Q: What is the target, and where does the binder sit on it?

A: It is a Barstar family protein from Alphaproteobacteria. The binder, a nanobody, is modelled against a mostly helical surface and an adjoining loop.

Q: Here is the target sequence: MATEYILDGTRITSLETFYDEISRVVIPGHQWGRNLDALNDILRGGFGTPDEGFTIRWTHSAASKEKLSYSETARQLEARLERCHPSNRENVLQKLADARAHVGPTVFDWLDEIISDHGPNGIQRVSNVRLLLE

And the starting nanobody: QVQLQESGGGLVQPGGSLRLSCAASGFTSPIFIMYWVRQAPGEGREWVSVIIVDTGKTYYADSVKGRFTIARDNVKNTLYLLMDSLKSDDTAVYYCAAAVIPDRGVPAETHWGQGTQVTVSS

Structure prediction before any mutation:
């Protein structure tokens, strides 16, 4: 079986600590953009991840899911207000309001969707990435 | 009945100042975000400024940063927009909006005022 990267979910308490674990486990020794677009590049083989595919085993993912829930989602969306393109600001405000209401996708859902998009049922399935939530 | 009532618009010369007010009444759920948008003739809506009620944090569009100030009076439940150094490009109808959470797990509801006209002309 191909390469497997183990993410310890107990170490992932924010989007930034998720990026820390990607740095430490998946692409050790590399500096990268630390954003969701750059994560897609890593999943597609960027920084030398295996072209034939690999597995991300996310252990204790329930703990990560709790920490990456609506409070963290609101924090990330609030920070985005300062940096987003002006045409997106009303949309970001609506998403922030929904996160405060505990509605809609969370940061955990964003990461799950991005990684899973590179898996068997995703648009980017040629990357052949398998996500295991444990 | 939930109401947002804007006031304070008018005609000013370039470089002038205005203070817009938005009085909120009839809300039975806590307001957690209040903001201003504006719409110039023939254009889409442009977000102007927002205040996050529980933290007091404020954010501004680049086009108004340093010239406009958003503030809220929690006792009167009134949102303000203090506009200084007005330019012709600031001419628009200004709308107040407030977001509330009716109940946990229920989508947030955004309520809008009717708008107040600001015209900057020499």
């Amino acid at each position: 079986m191909a390469t497997e990267y183990i993410l310890d979910g107990t170490r992932i308490t924010s989007l930034e600590t998720f990026y820390d674990e990607i740095s430490r486990v998946v692409i050790p020794g590399h500096q990268w953009g630390r954003n969701l677009d750059a994560l897609n590049d890593i999943l597609r083989g960027g920084f030398g991840t295996p072209d034939e595919g690999f597995t991300i085993r996310w252990t204790h993912s329930a703990a990560s899911k709790e920490k990456l829930s609506y409070s963290e989602t609101a924090r990330q969306l609030e920070a985005r207000l300062e940096r987003c393109h002006p045409s997106n600001r009303e949309n970001v405000l609506q998403k922030l309001a929904d996160a405060r209401a505990h509605v809609g996708p969370t940061v955990f859902d964003w990461l799950d969707e991005i990684i899973s998009d590179h898996g068997p049922n995703g648009i980017q399935r040629v990357s052949n990435v398998r996500l295991l939530l444990e | 009945q939930v109401q947002l009532q804007e006031s304070g618009g008018g005609l000013v010369q370039p470089g002038g100042s205005l203070r817009l007010s938005c009085a909120a009444s009839g809300f039975t759920s806590p307001i957690f975000i209040m903001y201003w948008v504006r719409q110039a003739p023939g254009e889409g809506r442009e977000w102007v400024s927002v205040i996050i009620v529980d933290t007091g944090k404020t954010y501004y569009a680049d086009s108004v940063k340093g010239r406009f100030t958003i503030a809220r009076d929690n006792v009167k439940n009134t949102l303000y927009l203090l506009m200084d150094s007005l330019k012709s490009d600031d001419t628009a109808v200004y709308y107040c909006a407030a977001a509330v959470i009716p109940d946990r797990g229920v989508p947030a509801e955004t309520h809008w005022g009717q708008g107040t006209q600001v015209t900057v002309s020499s």

How should I read the comparisons?

A: Every binding verdict rests on scoring the interface of a predicted structure, so neither structures nor outcomes are measured. Each candidate is made from the running best and compared with it. Numbering is sequential along each chain, not by an antibody scheme.

Q: How does R104L/A108W, in CDR3, fare?

A: It is predicted to bind worse. In the starting design, R104 hydrogen-bonds to and rests against the target's H102, while A108 lies on the target's A97. Leucine cannot make that side-chain bond and tryptophan may crowd the helix, but the candidate's placement is uncertain, and neither mutation can be singled out.

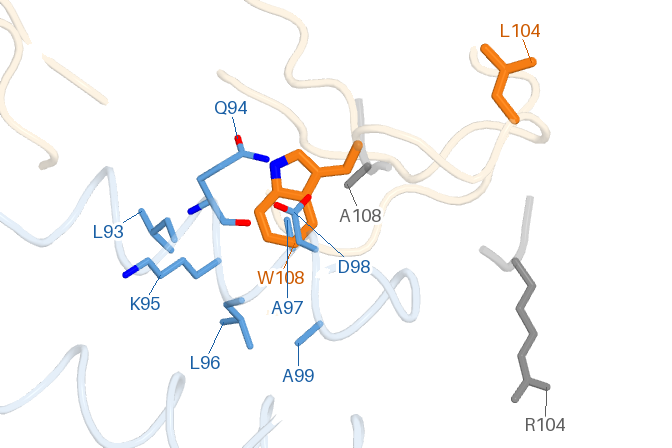
R104L/A108W is laid onto the earlier pose near target residues L93 to A99, with old side chains gray, new ones orange and the target blue. Throughout, dashed lines are the polar contacts of just the one model drawn; the discussion ignores those that don't recur across predictions.

Q: What about A108V alone?

A: It underperforms in silico. Valine's contacts are unresolved, but its branched side chain may need more room than alanine has against the target's A97.

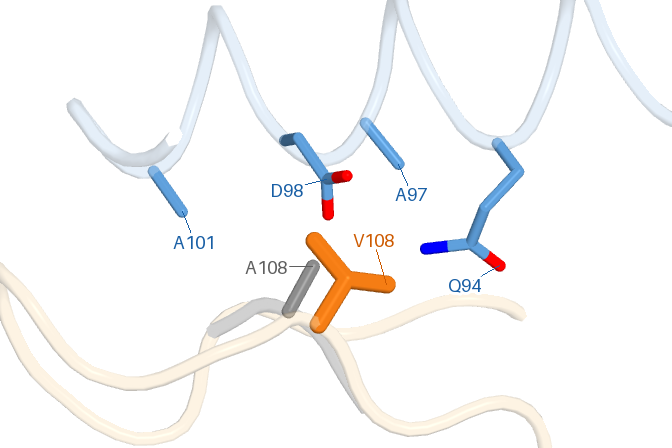
A108V is shown beside target Q94, A97, D98 and A101.

Q: And Y59R, in CDR2?

A: That is expected to reduce affinity. Y59 hydrogen-bonds to the target's E78 and leans on its L81 and E82. Arginine might seem suited to those glutamates, but it has no reliable modelled position. Charge may be a poor substitute for the ring's packing.

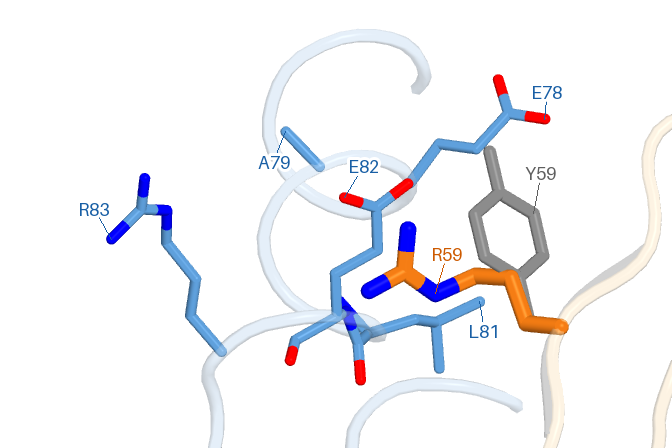
Y59R is overlaid on the earlier pose by target E78, L81 and E82.

Q: What does I101L/P107I do in CDR3?

A: It is inferior by the score. I101 sits against the target's R100 and A101, and P107 against its V103. The replacements cannot be placed confidently; altered branching or the loss of proline's rigidity could unsettle the loop.

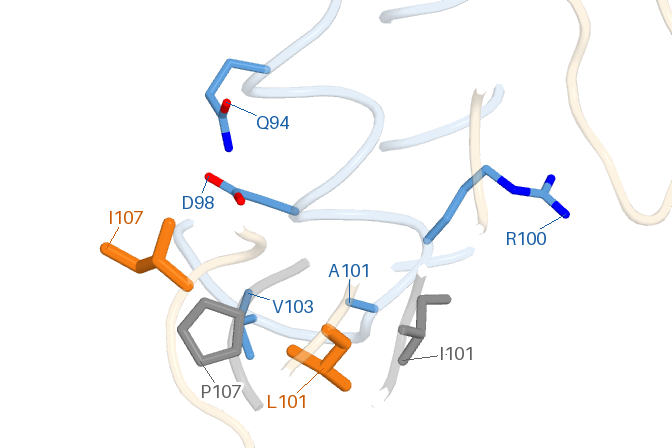
I101L/P107I appears with target R100, A101 and V103.

Q: How about R104Y?

A: This candidate is expected to be a weaker binder. Tyrosine could in principle stack with or hydrogen-bond to the target's H102, but the model is too uncertain to show whether it replaces arginine's contacts there.

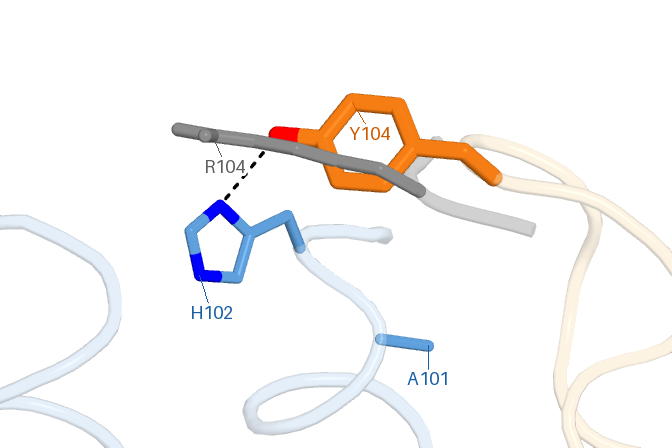
R104Y is drawn beside target A101 and H102.

Q: And next door, G105N/V106Y?

A: It is predicted to bind worse. G105 makes a backbone-to-backbone hydrogen bond with the target's A101, while V106 only grazes that residue and the target's V103. The new arrangement is unclear, so lost glycine flexibility and added bulk both remain possible causes.

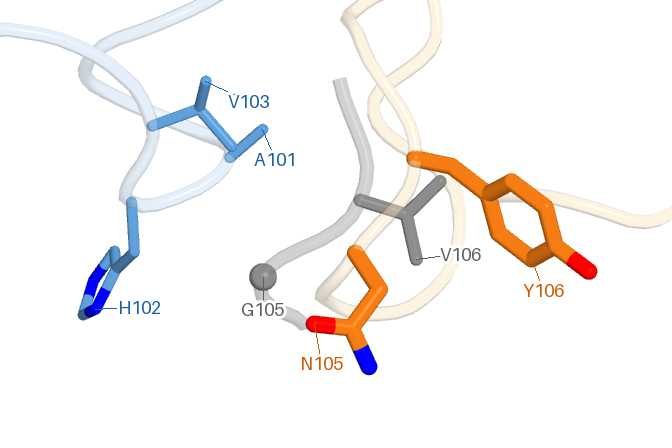
G105N/V106Y is superimposed on the earlier pose near target A101, H102 and V103.

Q: What happens with Y59R/R104H?

A: The pair underperforms in silico. It replaces the binder's hydrogen-bonding partners for the target's E78 and H102, and no dependable pose emerges. Y59R is already unfavorable alone, so histidine's share is unknown.

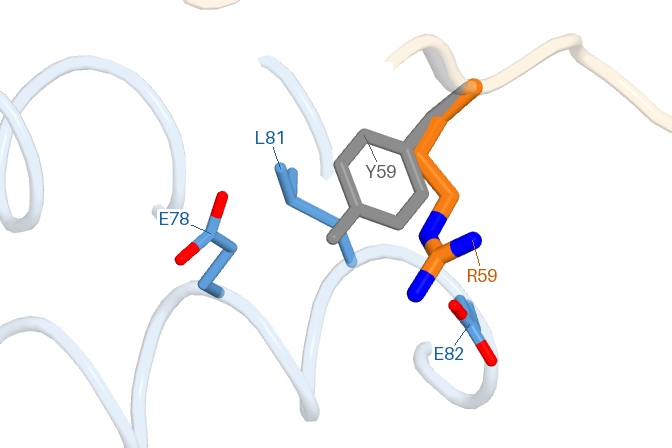
Y59R is laid onto the earlier pose beside target E78, L81 and E82.

Q: What of F32W/D54Y, spanning CDR1 and CDR2?

A: It is expected to reduce affinity. F32 lies against the target's A97 and R100, and D54 forms a salt bridge with that arginine. The new contacts are uncertain, but tyrosine removes the bridge's negative charge, and two larger rings may be hard to accommodate.

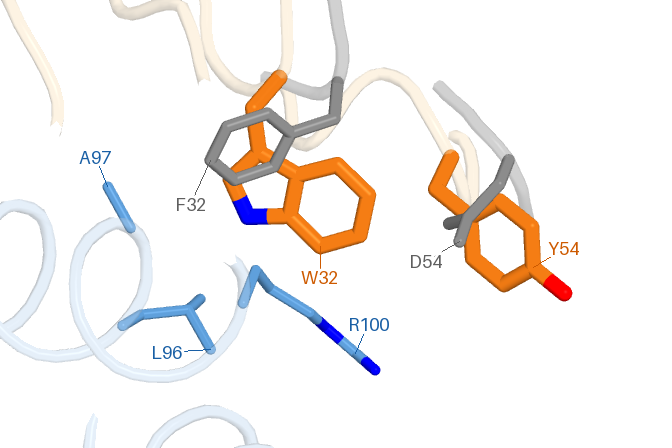
F32W/D54Y is shown with target L96, A97 and R100.

Q: Back in CDR3, how does A108L compare?

A: By the score it is inferior, and its placement is doubtful. Valine and leucine each do worse than alanine, suggesting little spare room opposite the target's A97.

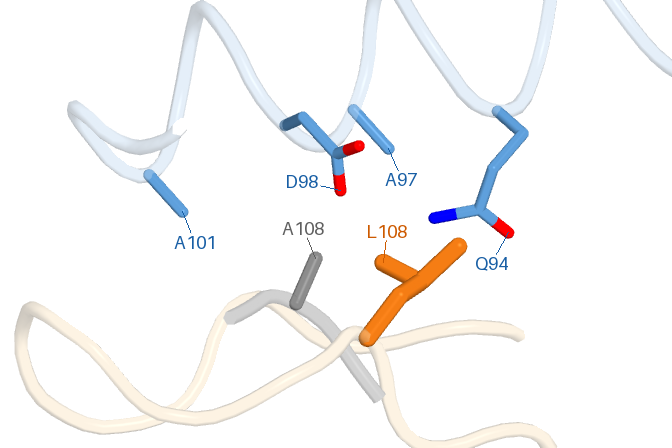
A108L appears near target Q94, A97, D98 and A101.

Q: And Y35E, in CDR1?

A: A weaker binder is expected. Y35 rests on the target's L93. Glutamate's position is unresolved, but a charged group is probably a poor partner for leucine. The starting design is still the running best.

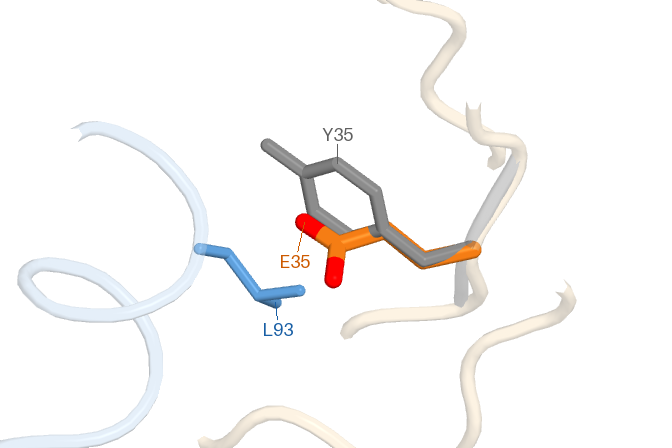
Y35E is overlaid on the earlier pose next to target L93.

Q: What about F32D/D103G?

A: It is predicted to bind far better and becomes the running best. D32 gives up phenylalanine's contact with the target's A97, but stays against its R100 and adds a salt bridge to it. In CDR3, D103 has no steady target contact, whereas G103 just brushes the target's A101. The new charge pair is a plausible cause, though glycine might also relax the loop, and no candidate separates the two.

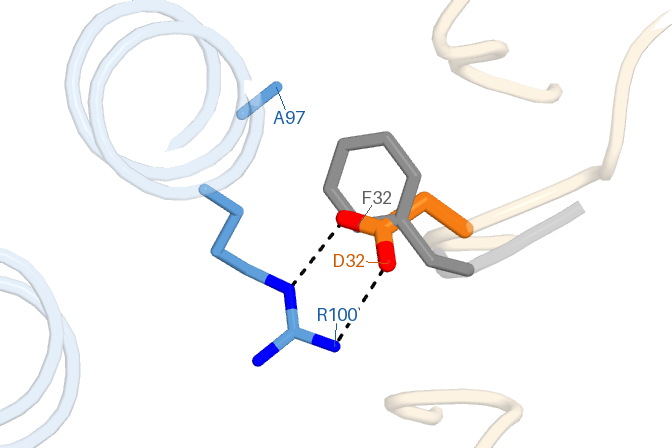
F32D is drawn with target A97 and R100.

Q: On that background, what does A99I do in CDR3?

A: It is expected to enhance affinity, and is carried forward. The binder's A99 hardly reaches the target's A97, while isoleucine packs against it. The binder's I33 also gains contact with the target's L93. The larger nonpolar side chain seems to fill a gap.

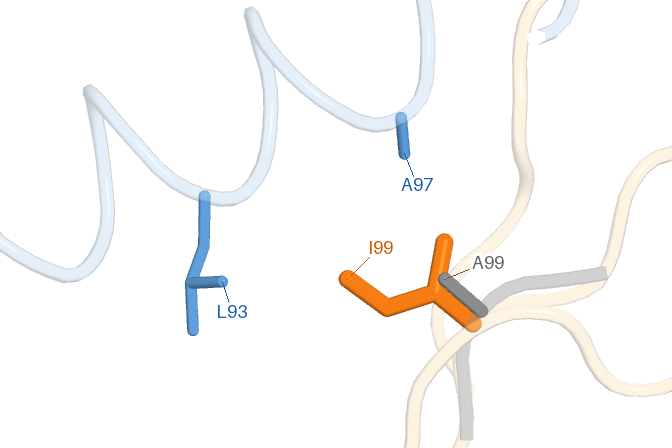
A99I is shown beside target L93 and A97.

Q: How does I33L, in CDR1, fare?

A: Predicted binding is about the same, so I33 stays. Isoleucine touches the target's L93, L96 and A97; leucine keeps only L93, which the binder's W47 no longer meets. Meanwhile, the binder's I52 reaches the target's E78, and the binder's Y60 gains a backbone hydrogen bond to the target's E82. These shifts may cancel out.

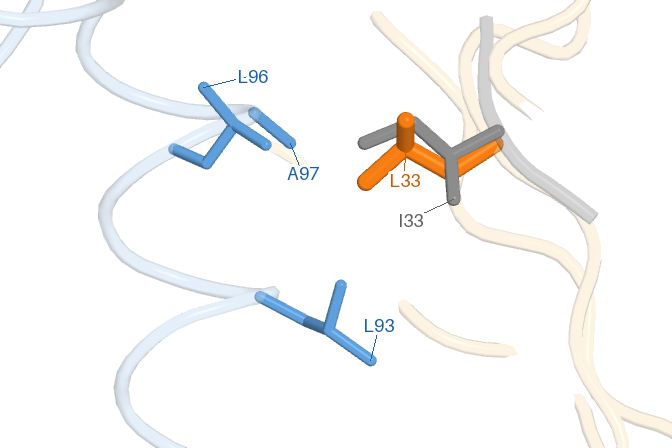
I33L appears with target L93, L96 and A97.

Q: And I99N/I101L?

A: It underperforms in silico and is not kept. N99 still meets the target's A97, but L101 holds only the target's A101, losing R100. The binder's Y60 gains its bond to E82, yet I33 leaves the target's L93, and A108 loses a backbone hydrogen bond to the target's Q94. Either the polar amide against alanine or leucine's different shape could be responsible.

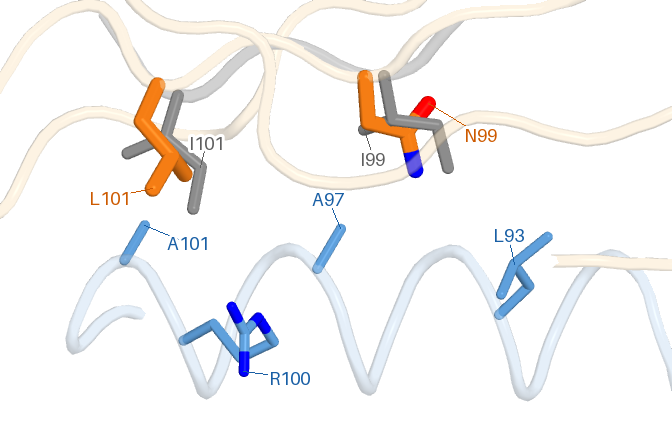
I99N/I101L is drawn near target L93, A97, R100 and A101.

Q: What happens with V50L/G105T, in CDR2 and CDR3?

A: It is predicted to bind far worse, leaving the running best unchanged. L50 keeps valine's contact with the target's L93 and adds its L81, while T105 preserves the backbone bond to the target's A101. However, the binder's I33, W47 and Y59 lose their packing against the target's A97, L93 and L81, respectively. Extra bulk at either position may nudge the interface out of register.

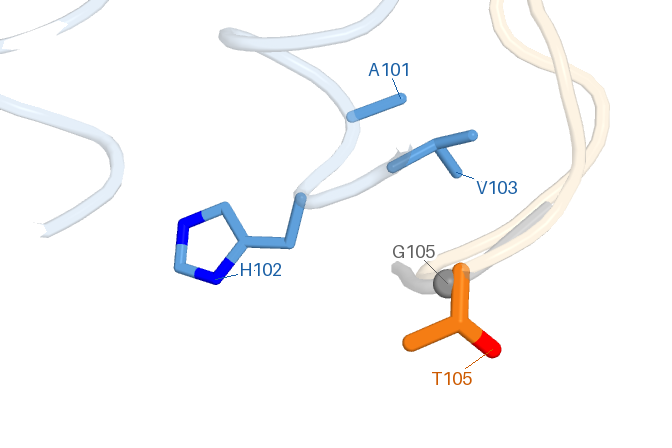
G105T is shown beside target A101, H102 and V103.

Q: And I99F?

A: It is about level by the score, so I99 remains. Phenylalanine extends beyond the target's A97 to its L93 and Q94, and the binder's Y60 gains its bond to E82. But the binder's A108 and T110 lose hydrogen bonds to Q94, which may offset the broader packing.

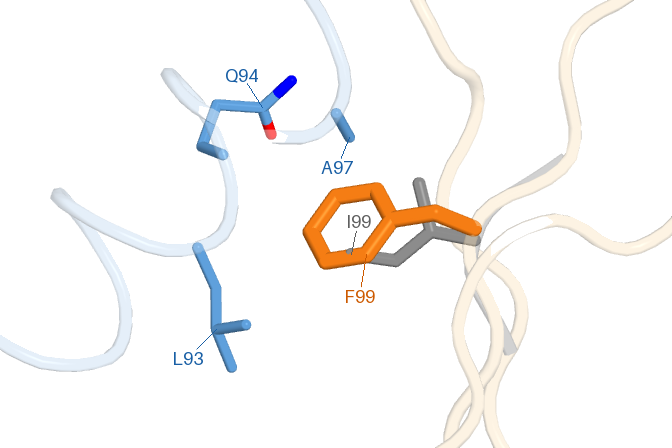
I99F appears with target L93, Q94 and A97.

Q: Which design is best overall?

A: The one carrying F32D/A99I/D103G. It is predicted to bind far better than the start, with moderate confidence in its modelled interface. Its sequence is: QVQLQESGGGLVQPGGSLRLSCAASGFTSPIDIMYWVRQAPGEGREWVSVIIVDTGKTYYADSVKGRFTIARDNVKNTLYLLMDSLKSDDTAVYYCAAIVIPGRGVPAETHWGQGTQVTVSS

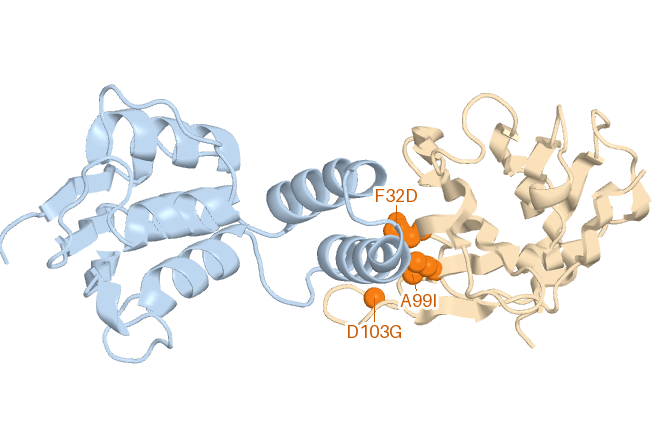
The whole complex shows the target in pale blue and the binder in pale orange, with F32D/A99I/D103G as orange spheres.

Q: What does this target want from a binder?

A: The predictions favor a snug nonpolar center over the target's L93, L96 and A97, supplied by the binder's I33, Y35, W47, V50, I99 and A108. Position 99 suits a sizable hydrophobic side chain, either isoleucine or phenylalanine, and position 33 tolerates leucine. Position 108 does best small.

Around that center, they favor complementary charges: the binder's D32 and D54 for the target's R100, and the binder's K57 and framework R45 for the target's E78 and E90. The support for D32 comes only together with G103. The binder's Y59 offers the target's E78 both a ring and a hydrogen bond. In CDR3, I101 and P107 provide packing, while R104, the G105 backbone and T110 hydrogen-bond to the target's H102, A101 and Q94, respectively.

On the binder, the predictions argue against enlarging A108, exchanging Y35 for glutamate or Y59 for arginine, and putting tyrosine at 104. They also disfavor added bulk at 50 and 105, leucine at 101 and loss of the acid at 54, although that evidence comes only from paired mutations.